The target is a DUF1805 domain-containing protein from Chloroflexota.

Target sequence: MKCLLITGLVTLLAPTLSACNTGAPPVASGETSVTGAAEGKFIHQGVKLTNKDADGYVIPIGKANIVCVITDTGMAGCGAFDVLALDSFTYPAVKIKSSTGNTIATIDDLLAGTVKEVNKEAAKFGIKVGMTGREALDLL

Starting antibody Fv, with heavy (HC) and light (LC) chains each numbered sequentially: VH: QVQLQESGPGLVKPSETLSLTCAVSGHSISSGNWLGWIRQPPGRGLEWIGSILPIGRAYTNPSLKSRATISVDTSKNQFSLKLNSVTAADTAVYYCARTGEGYNHFAYWGQGTLVTVSS VL: DIQLTQSPSFLSASVGDRVTIICRASQGIYDFLAWYQQKPGKAPKLLIYAADNLESGVPSRFSGSGSGTEFTLTISSLQPEDFATYYCQQNYSAELTFGQGTKVEIK

The two are predicted to dock like this:
Amino acid sequence: MKCLLITGLVTLLAPTLSACNTGAPPVASGETSVTGAAEGKFIHQGVKLTNKDADGYVIPIGKANIVCVITDTGMAGCGAFDVLALDSFTYPAVKIKSSTGNTIATIDDLLAGTVKEVNKEAAKFGIKVGMTGREALDLL
Amino acid sequence: QVQLQESGPGLVKPSETLSLTCAVSGHSISSGNWLGWIRQPPGRGLEWIGSILPIGRAYTNPSLKSRATISVDTSKNQFSLKLNSVTAADTAVYYCARTGEGYNHFAYWGQGTLVTVSS
Amino acid sequence: DIQLTQSPSFLSASVGDRVTIICRASQGIYDFLAWYQQKPGKAPKLLIYAADNLESGVPSRFSGSGSGTEFTLTISSLQPEDFATYYCQQNYSAELTFGQGTKVEIK
Repeated sequence: MKCLLITGLVTLLAPTLSACNTGAPPVASGETSVTGAAEGKFIHQGVKLTNKDADGYVIPIGKANIVCVITDTGMAGCGAFDVLALDSFTYPAVKIKSSTGNTIATIDDLLAGTVKEVNKEAAKFGIKVGMTGREALDLL
Repeated sequence: QVQLQESGPGLVKPSETLSLTCAVSGHSISSGNWLGWIRQPPGRGLEWIGSILPIGRAYTNPSLKSRATISVDTSKNQFSLKLNSVTAADTAVYYCARTGEGYNHFAYWGQGTLVTVSS
Repeated sequence: DIQLTQSPSFLSASVGDRVTIICRASQGIYDFLAWYQQKPGKAPKLLIYAADNLESGVPSRFSGSGSGTEFTLTISSLQPEDFATYYCQQNYSAELTFGQGTKVEIK
């Protein structure tokens, strides 16, 4: 489990992630409950970046998902991550908001999303607010 | 020493395209360094035109309404600005710049080149 | 879009004076602010980065402070070579902005 040690992961919690990923309507059988995707499974998969591979994670936490991608150097995560706190670990980190909807639910959502917060360590790599998640991860 | 130098025509006619190139010497253009274009109309303040990462896309000042295009040629260690449909309001000294260590602030600047838009 | 407003736009001072210039951002930018000095006919020169870090080779009479939305450049004892225009610039967003500048002239 490589997406863990984000200090805010557990403490920043469900409310933020619920906003990121609430499936507001109760699923009437069948419609949105396509197998797998609706079940909130833990996912670990490779992510191809421009110059390297990275590790992508989806961690279900009830009604929401924690989503992040980790490189050798740093990470991009959904709204649940306290990326500013990660400066105390000298760990480059950025927070991503969905560019296409209200929530980051998948690794692809994270890669296409918009950087909304950059910690000081990540800023040293030239990462800025307004970049895509993929662009930021390419610098890490 | 990193050095930057602007080049291009000093006079451009209205409605035409302003085209400038910045040559970078002393270091290769790196994937993590922002390359920027900034201008300054005579007697006025600095205006950011746009910036680019070599492995990313350009970001430009919304006030230029997509008239500005920035590109990088890493094989020539150069980056360029094109500004379309110029008017007299585009008369300015044009600077190229590059970020330094930490990739956040423009530590290296060209000397600037005056471009006049006039009939 | 992040607007930076400097105050004052112009000041007149004597050698030896303490000079203070303020930059206000239209939204929080943490400490992602730089200060530049520009003399006539010259390119801007970086003085301060990340709100309060002195660039190498810049005299220690220059200092920066602030975070969030308000930032200050201070020159503790103005020297003849410090008469120039000063600009703040945010690099928090990929869409960068400069303040309008503060011209410091001899009284």

All structures and binding effects described here are computed, not measured.

In round 1, the HC Y59R + HC G102S variant is predicted to bind far less tightly than the starting design, which remains the current lead. HC Tyr59, in CDR-H2, packs against target Met131 and hydrogen-bonds to Glu135, while HC Gly102, in CDR-H3, grazes target residues 123–126. Arginine could in principle pair with the glutamate, but the variant yields no reliable pose, leaving the cause unresolved.

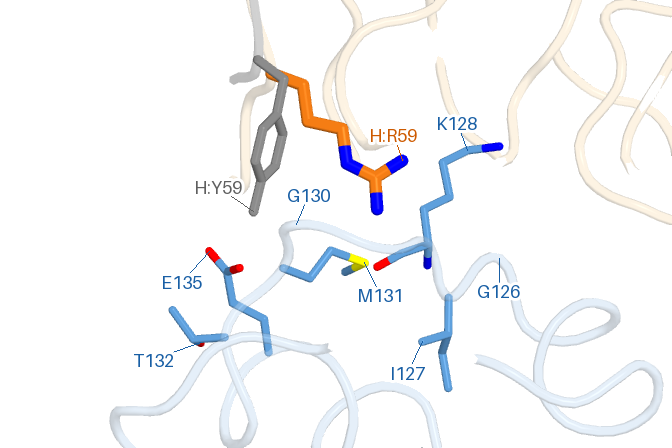
HC Y59R overlaid on the earlier pose near target Met131 and Glu135, with the old side chain gray, the new one orange and target residues blue. Dashes in these pictures mark polar contacts in a single prediction; a bond that most other predictions lack is treated as absent in the text.

In round 2, LC Y30N + LC S93N is expected to associate about as readily as the current lead and is not kept. In CDR-L1, the shorter Asn30 gives up tyrosine's packing on target Leu84 and Glu117 and its hydrogen bond to Glu117. In CDR-L3, Asn93 packs against target Val129, which serine only brushes, possibly offsetting the loss.

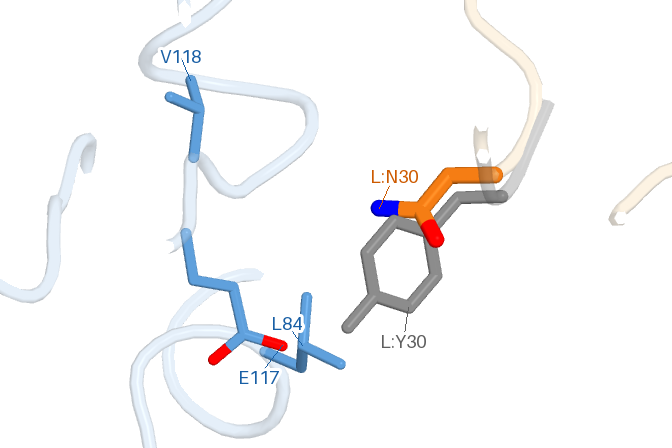
LC Y30N near target Leu84, Glu117 and Val118.

Round 3 evaluates HC Y59A + LC Y30R + LC D31Q, which greatly hurts predicted binding and is dropped. It removes two interface tyrosines and the salt bridge from LC Asp31 to target Lys120. Arg30 may also be repelled by that lysine, but no dependable pose is available to support this.

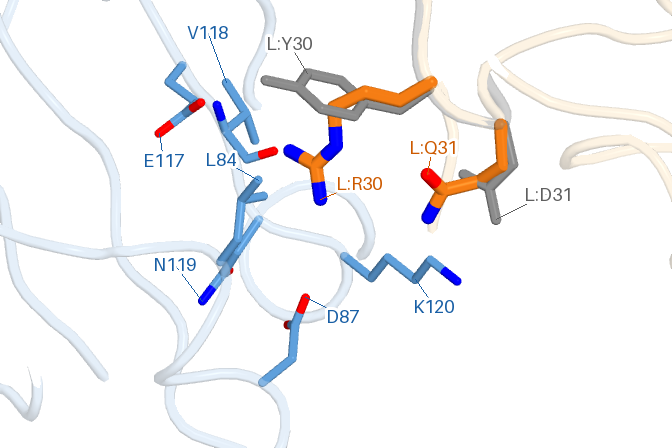
LC Y30R + LC D31Q overlaid on the earlier pose near target Leu84, Glu117 and Lys120.

In round 4, LC N91D + LC S93T is a computed gain for binding and becomes the current lead. In CDR-L3, Asp91 retains the backbone hydrogen bond to target Lys128, and its charge may complement the lysine, although no salt bridge appears. Thr93, one methyl group larger than serine, now packs against target Val129. HC Asn104 also gains contact with Lys128. Either change could be responsible.

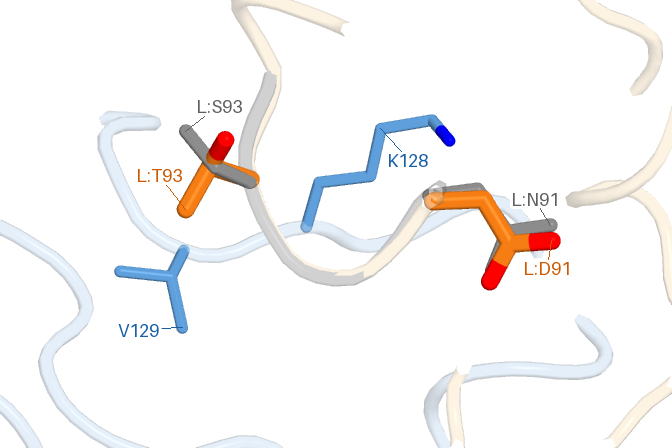
LC N91D + LC S93T beside target Lys128 and Val129.

In round 5, the LC T93E + LC A94P variant should bind far less tightly than the current lead and is discarded. Glu93 loses threonine's packing on target Val129. Pro94 still contacts target Lys128 but loses alanine's backbone hydrogen bond with Val129, plausibly because proline has no amide hydrogen to donate. LC Leu96 also comes away from Lys128.

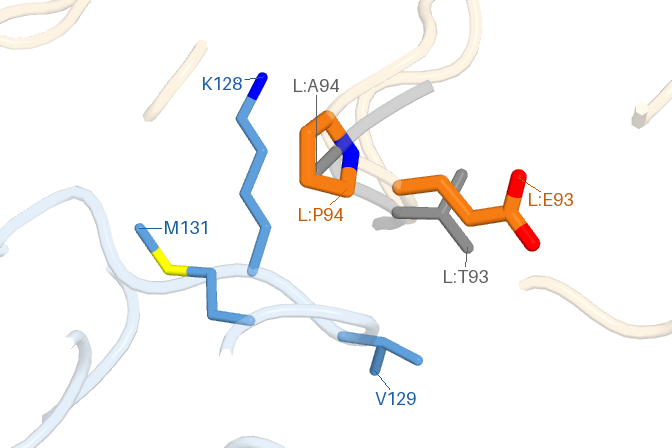
LC T93E + LC A94P near target Lys128, Val129 and Met131.

In round 6, HC Y103Q + LC D31E is predicted to associate as readily as the current lead, which stays. Tyrosine and glutamine at HC 103, in CDR-H3, both merely skim target Lys124. LC Glu31 keeps the negative charge but loses the salt bridge to target Lys120, against which LC Phe32 now packs. That salt bridge appears dispensable.

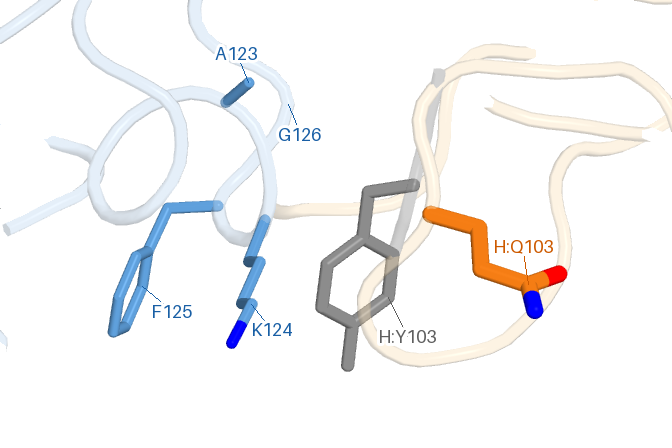
HC Y103Q near target Ala123, Lys124 and Phe125.

Round 7 tests HC G32R + LC T93M, which neither helps nor hurts modelled binding and is set aside. In CDR-H1, Arg32 reaches target Phe125, which glycine scarcely contacts. LC Met93 packs against target Val129 as threonine does. The added contact brings no evident benefit.

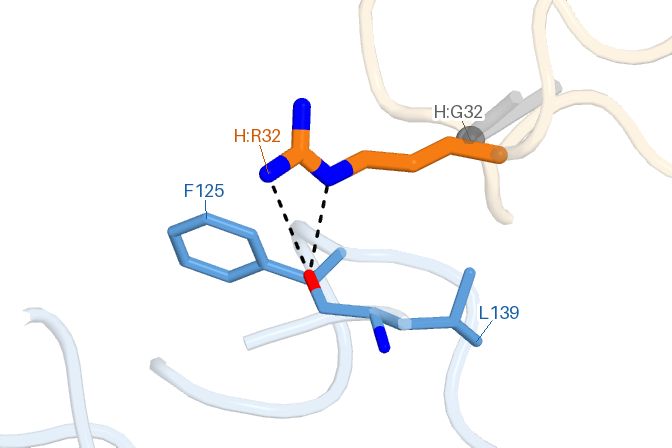
HC G32R near target Phe125 and Leu139.

In round 8, HC N104F + LC Y30R + LC D31S is a large predicted loss and is rejected. HC Asn104, in CDR-H3, hydrogen-bonds to the backbone of target Ala123 and packs against Gly126 and Lys128. A phenyl ring cannot supply that bond. However, LC Tyr30 and Asp31 are replaced too, and the lack of a credible pose prevents assigning the cause.

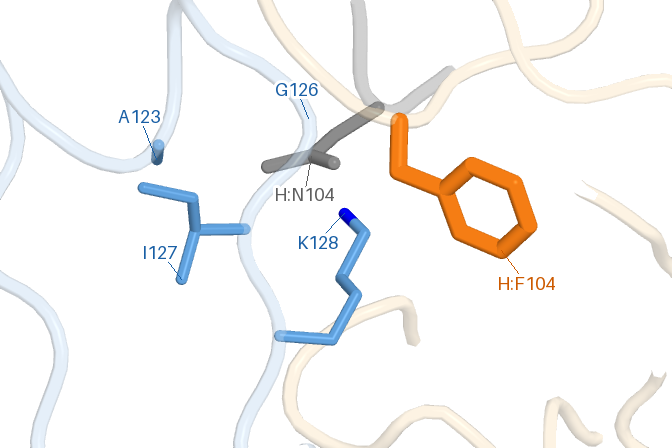
HC N104F near target Ala123, Gly126 and Lys128.

In round 9, the HC Y103F + LC D31E variant should bind about as well as the current lead and is not adopted. HC Phe103 makes only glancing contact with target residues 124–126, and LC Glu31 again forms no salt bridge with target Lys120. The tyrosine hydroxyl seems to contribute little.

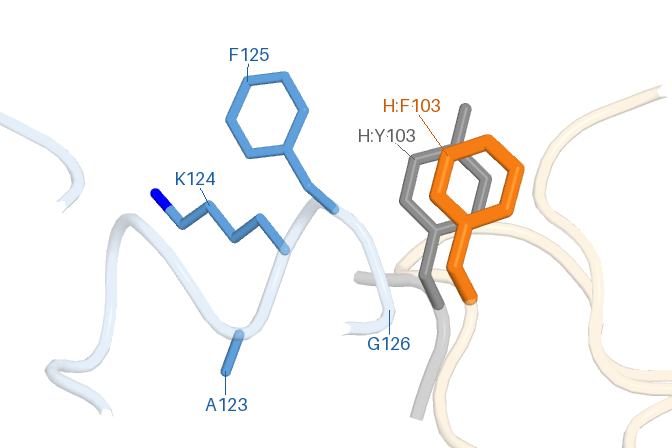
HC Y103F near target Lys124, Phe125 and Gly126.

In round 10, HC Y103W + HC N104W is computed to associate far less readily than the current lead and is dropped. Both tryptophans pack against target Lys124, and Trp104 also against Ala123. However, asparagine's hydrogen bond to the Ala123 backbone and its contacts with Gly126 and Lys128 disappear. Extra bulk at this helix end apparently cannot replace a small polar group fitted against the following loop.

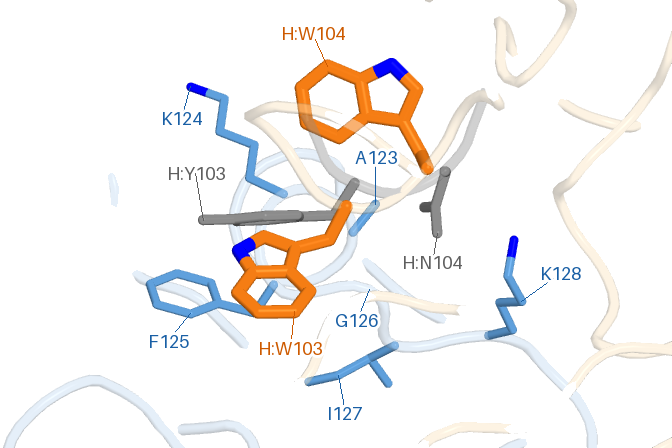
HC Y103W + HC N104W near target Ala123, Lys124 and Lys128.

Round 11 examines HC I29L + HC Y59F + LC A94V, which helps predicted binding and becomes the current lead. HC 29, in CDR-H1, has no persistent target contact before or after. HC Phe59 loses the hydrogen bond to target Glu135 and the packing on Met131, while HC Arg57 gains packing on Glu135. LC Val94 preserves the backbone bond with target Val129 and extends its packing from Lys128 to Gly130. A branched side chain may fit well over that glycine, but several other contacts are lost and no change is isolated.

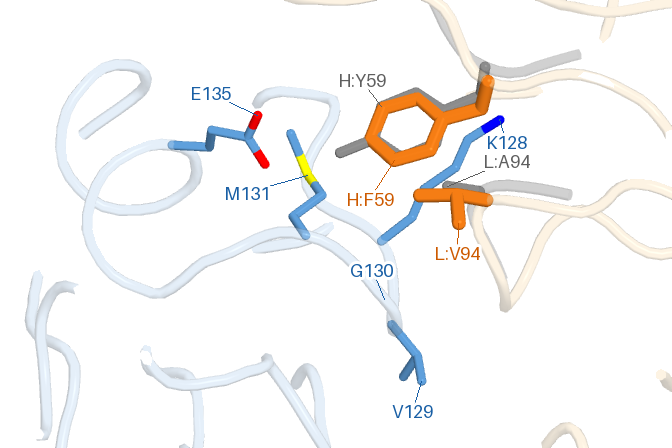
LC A94V + HC Y59F near target Val129, Gly130 and Glu135.

In round 12, LC T93F + LC V94P is a modelled loss for binding and is not kept. Phe93 makes no lasting target contact. Pro94 packs against target Val129, but the backbone hydrogen bonds to Val129 from both LC 94 and LC 92 vanish. As in round 5, proline probably disrupts the main-chain pairing.

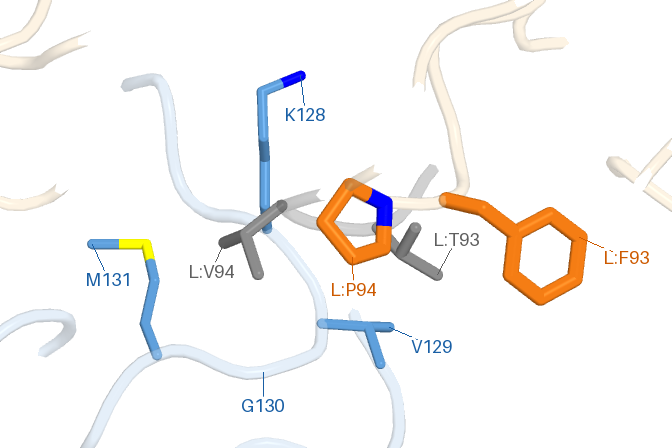
LC T93F + LC V94P near target Lys128, Val129 and Gly130.

In round 13, the HC R57N + LC Y92L + LC T93Y variant should bind as well as the current lead, which is retained. In CDR-H2, Asn57 replaces the salt bridge to target Glu135 with a hydrogen bond, suggesting that a neutral donor suffices. LC Leu92 and Tyr93 both pack against target Val129, like their predecessors, and the backbone bond at LC 92 survives.

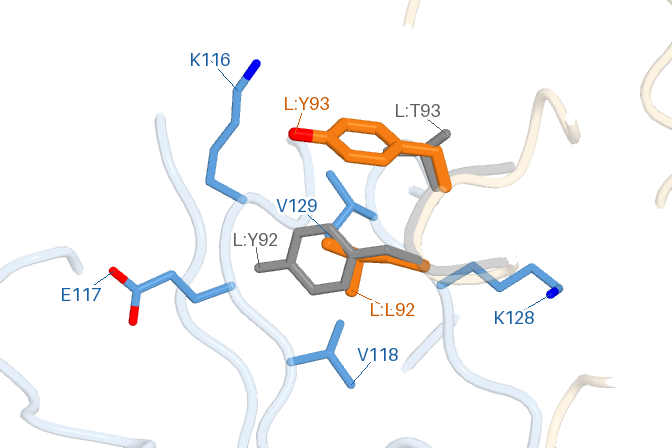
LC Y92L + LC T93Y near target Val118, Lys128 and Val129.

In round 14, LC D31T + LC Y92A is expected to associate more readily than the current lead and replaces it. Thr31 trades the salt bridge to target Lys120 for packing on it. Ala92 loses side-chain contact with target Val129 but keeps the backbone bond. LC Tyr30 switches its hydrogen bond from target Glu117 to Asp87 and gains Lys120, while LC Phe32 gains target Val118. The smaller residue at LC 92 may let CDR-L1 settle against the target, though the two changes are not separated.

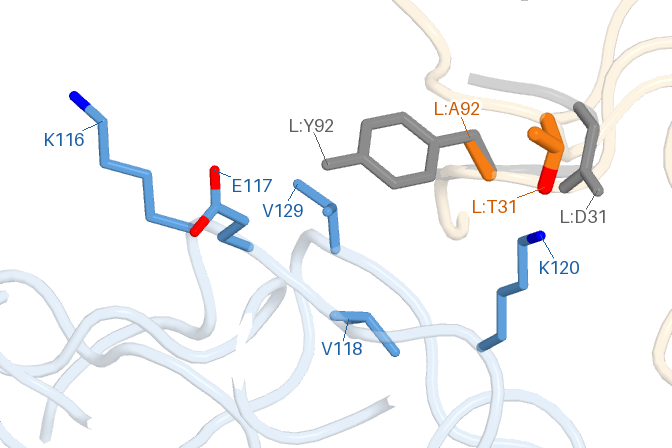
LC D31T + LC Y92A near target Val118, Lys120 and Val129.

Round 15 assesses HC I55D + HC R57Y + LC Y30R, which severely hurts predicted binding and is discarded. HC Ile55, in CDR-H2, has no stable target contact, but the other changes remove the salt bridge to target Glu135 and tyrosine's contacts with Leu84, Asp87 and Lys120. No trustworthy pose emerges, as with both earlier LC Arg30 variants.

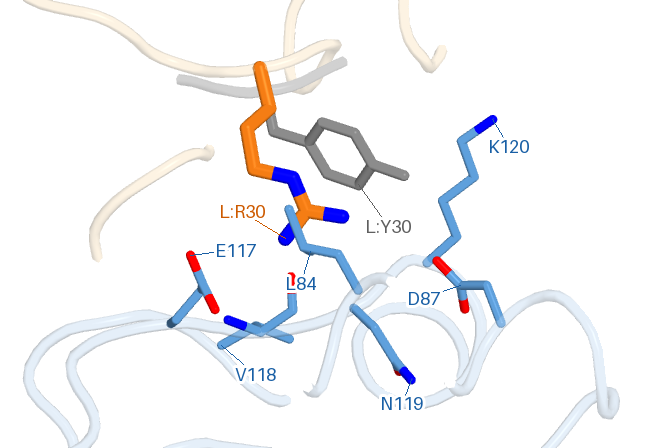
LC Y30R overlaid on the earlier pose near target Leu84, Asp87 and Lys120.

The best design is the round 14 lead, carrying HC I29L + HC Y59F + LC D31T + LC N91D + LC Y92A + LC S93T + LC A94V. It has a confidently modelled interface and is predicted to bind far better than the start.

Final sequence: VH: QVQLQESGPGLVKPSETLSLTCAVSGHSLSSGNWLGWIRQPPGRGLEWIGSILPIGRAFTNPSLKSRATISVDTSKNQFSLKLNSVTAADTAVYYCARTGEGYNHFAYWGQGTLVTVSS VL: DIQLTQSPSFLSASVGDRVTIICRASQGIYTFLAWYQQKPGKAPKLLIYAADNLESGVPSRFSGSGSGTEFTLTISSLQPEDFATYYCQQDATVELTFGQGTKVEIK

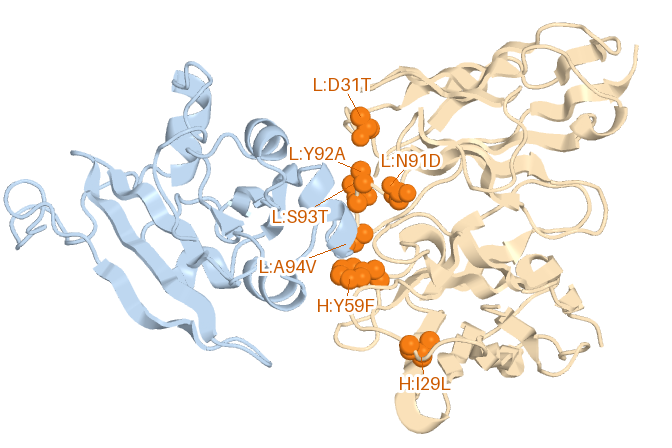
The final complex, with the target pale blue, the binder pale orange and side chains that differ from the start as orange spheres.

The predictions favor a binder that hydrogen-bonds to the target's backbone from Ala123 through Val129. LC 92 and LC 94 pair with Val129 through their main chains, with alanine sufficient at 92 and valine at 94 covering Gly130. LC 93 accepts varied neutral side chains against Val129, while LC Leu96 packs on Lys128, with LC Asp91 nearby. HC 104 appears to need a small polar side chain such as asparagine, which bonds to the backbone of Ala123 and Ile127. HC Trp34, never varied, bonds to Gly126 and covers Lys128 and Met131.

On one flank, the favored design sets aromatic LC Tyr30 and Phe32 and neutral LC Thr31 against target Leu84, Asp87, Val118 and Lys120. On the other, it offers target Glu135 a hydrogen-bond donor at HC 57 and Leu139 a hydrophobic partner in HC Leu53. The models argue against proline at LC 94, aromatics at HC 104 and arginine at LC 30, although each appears only alongside other changes.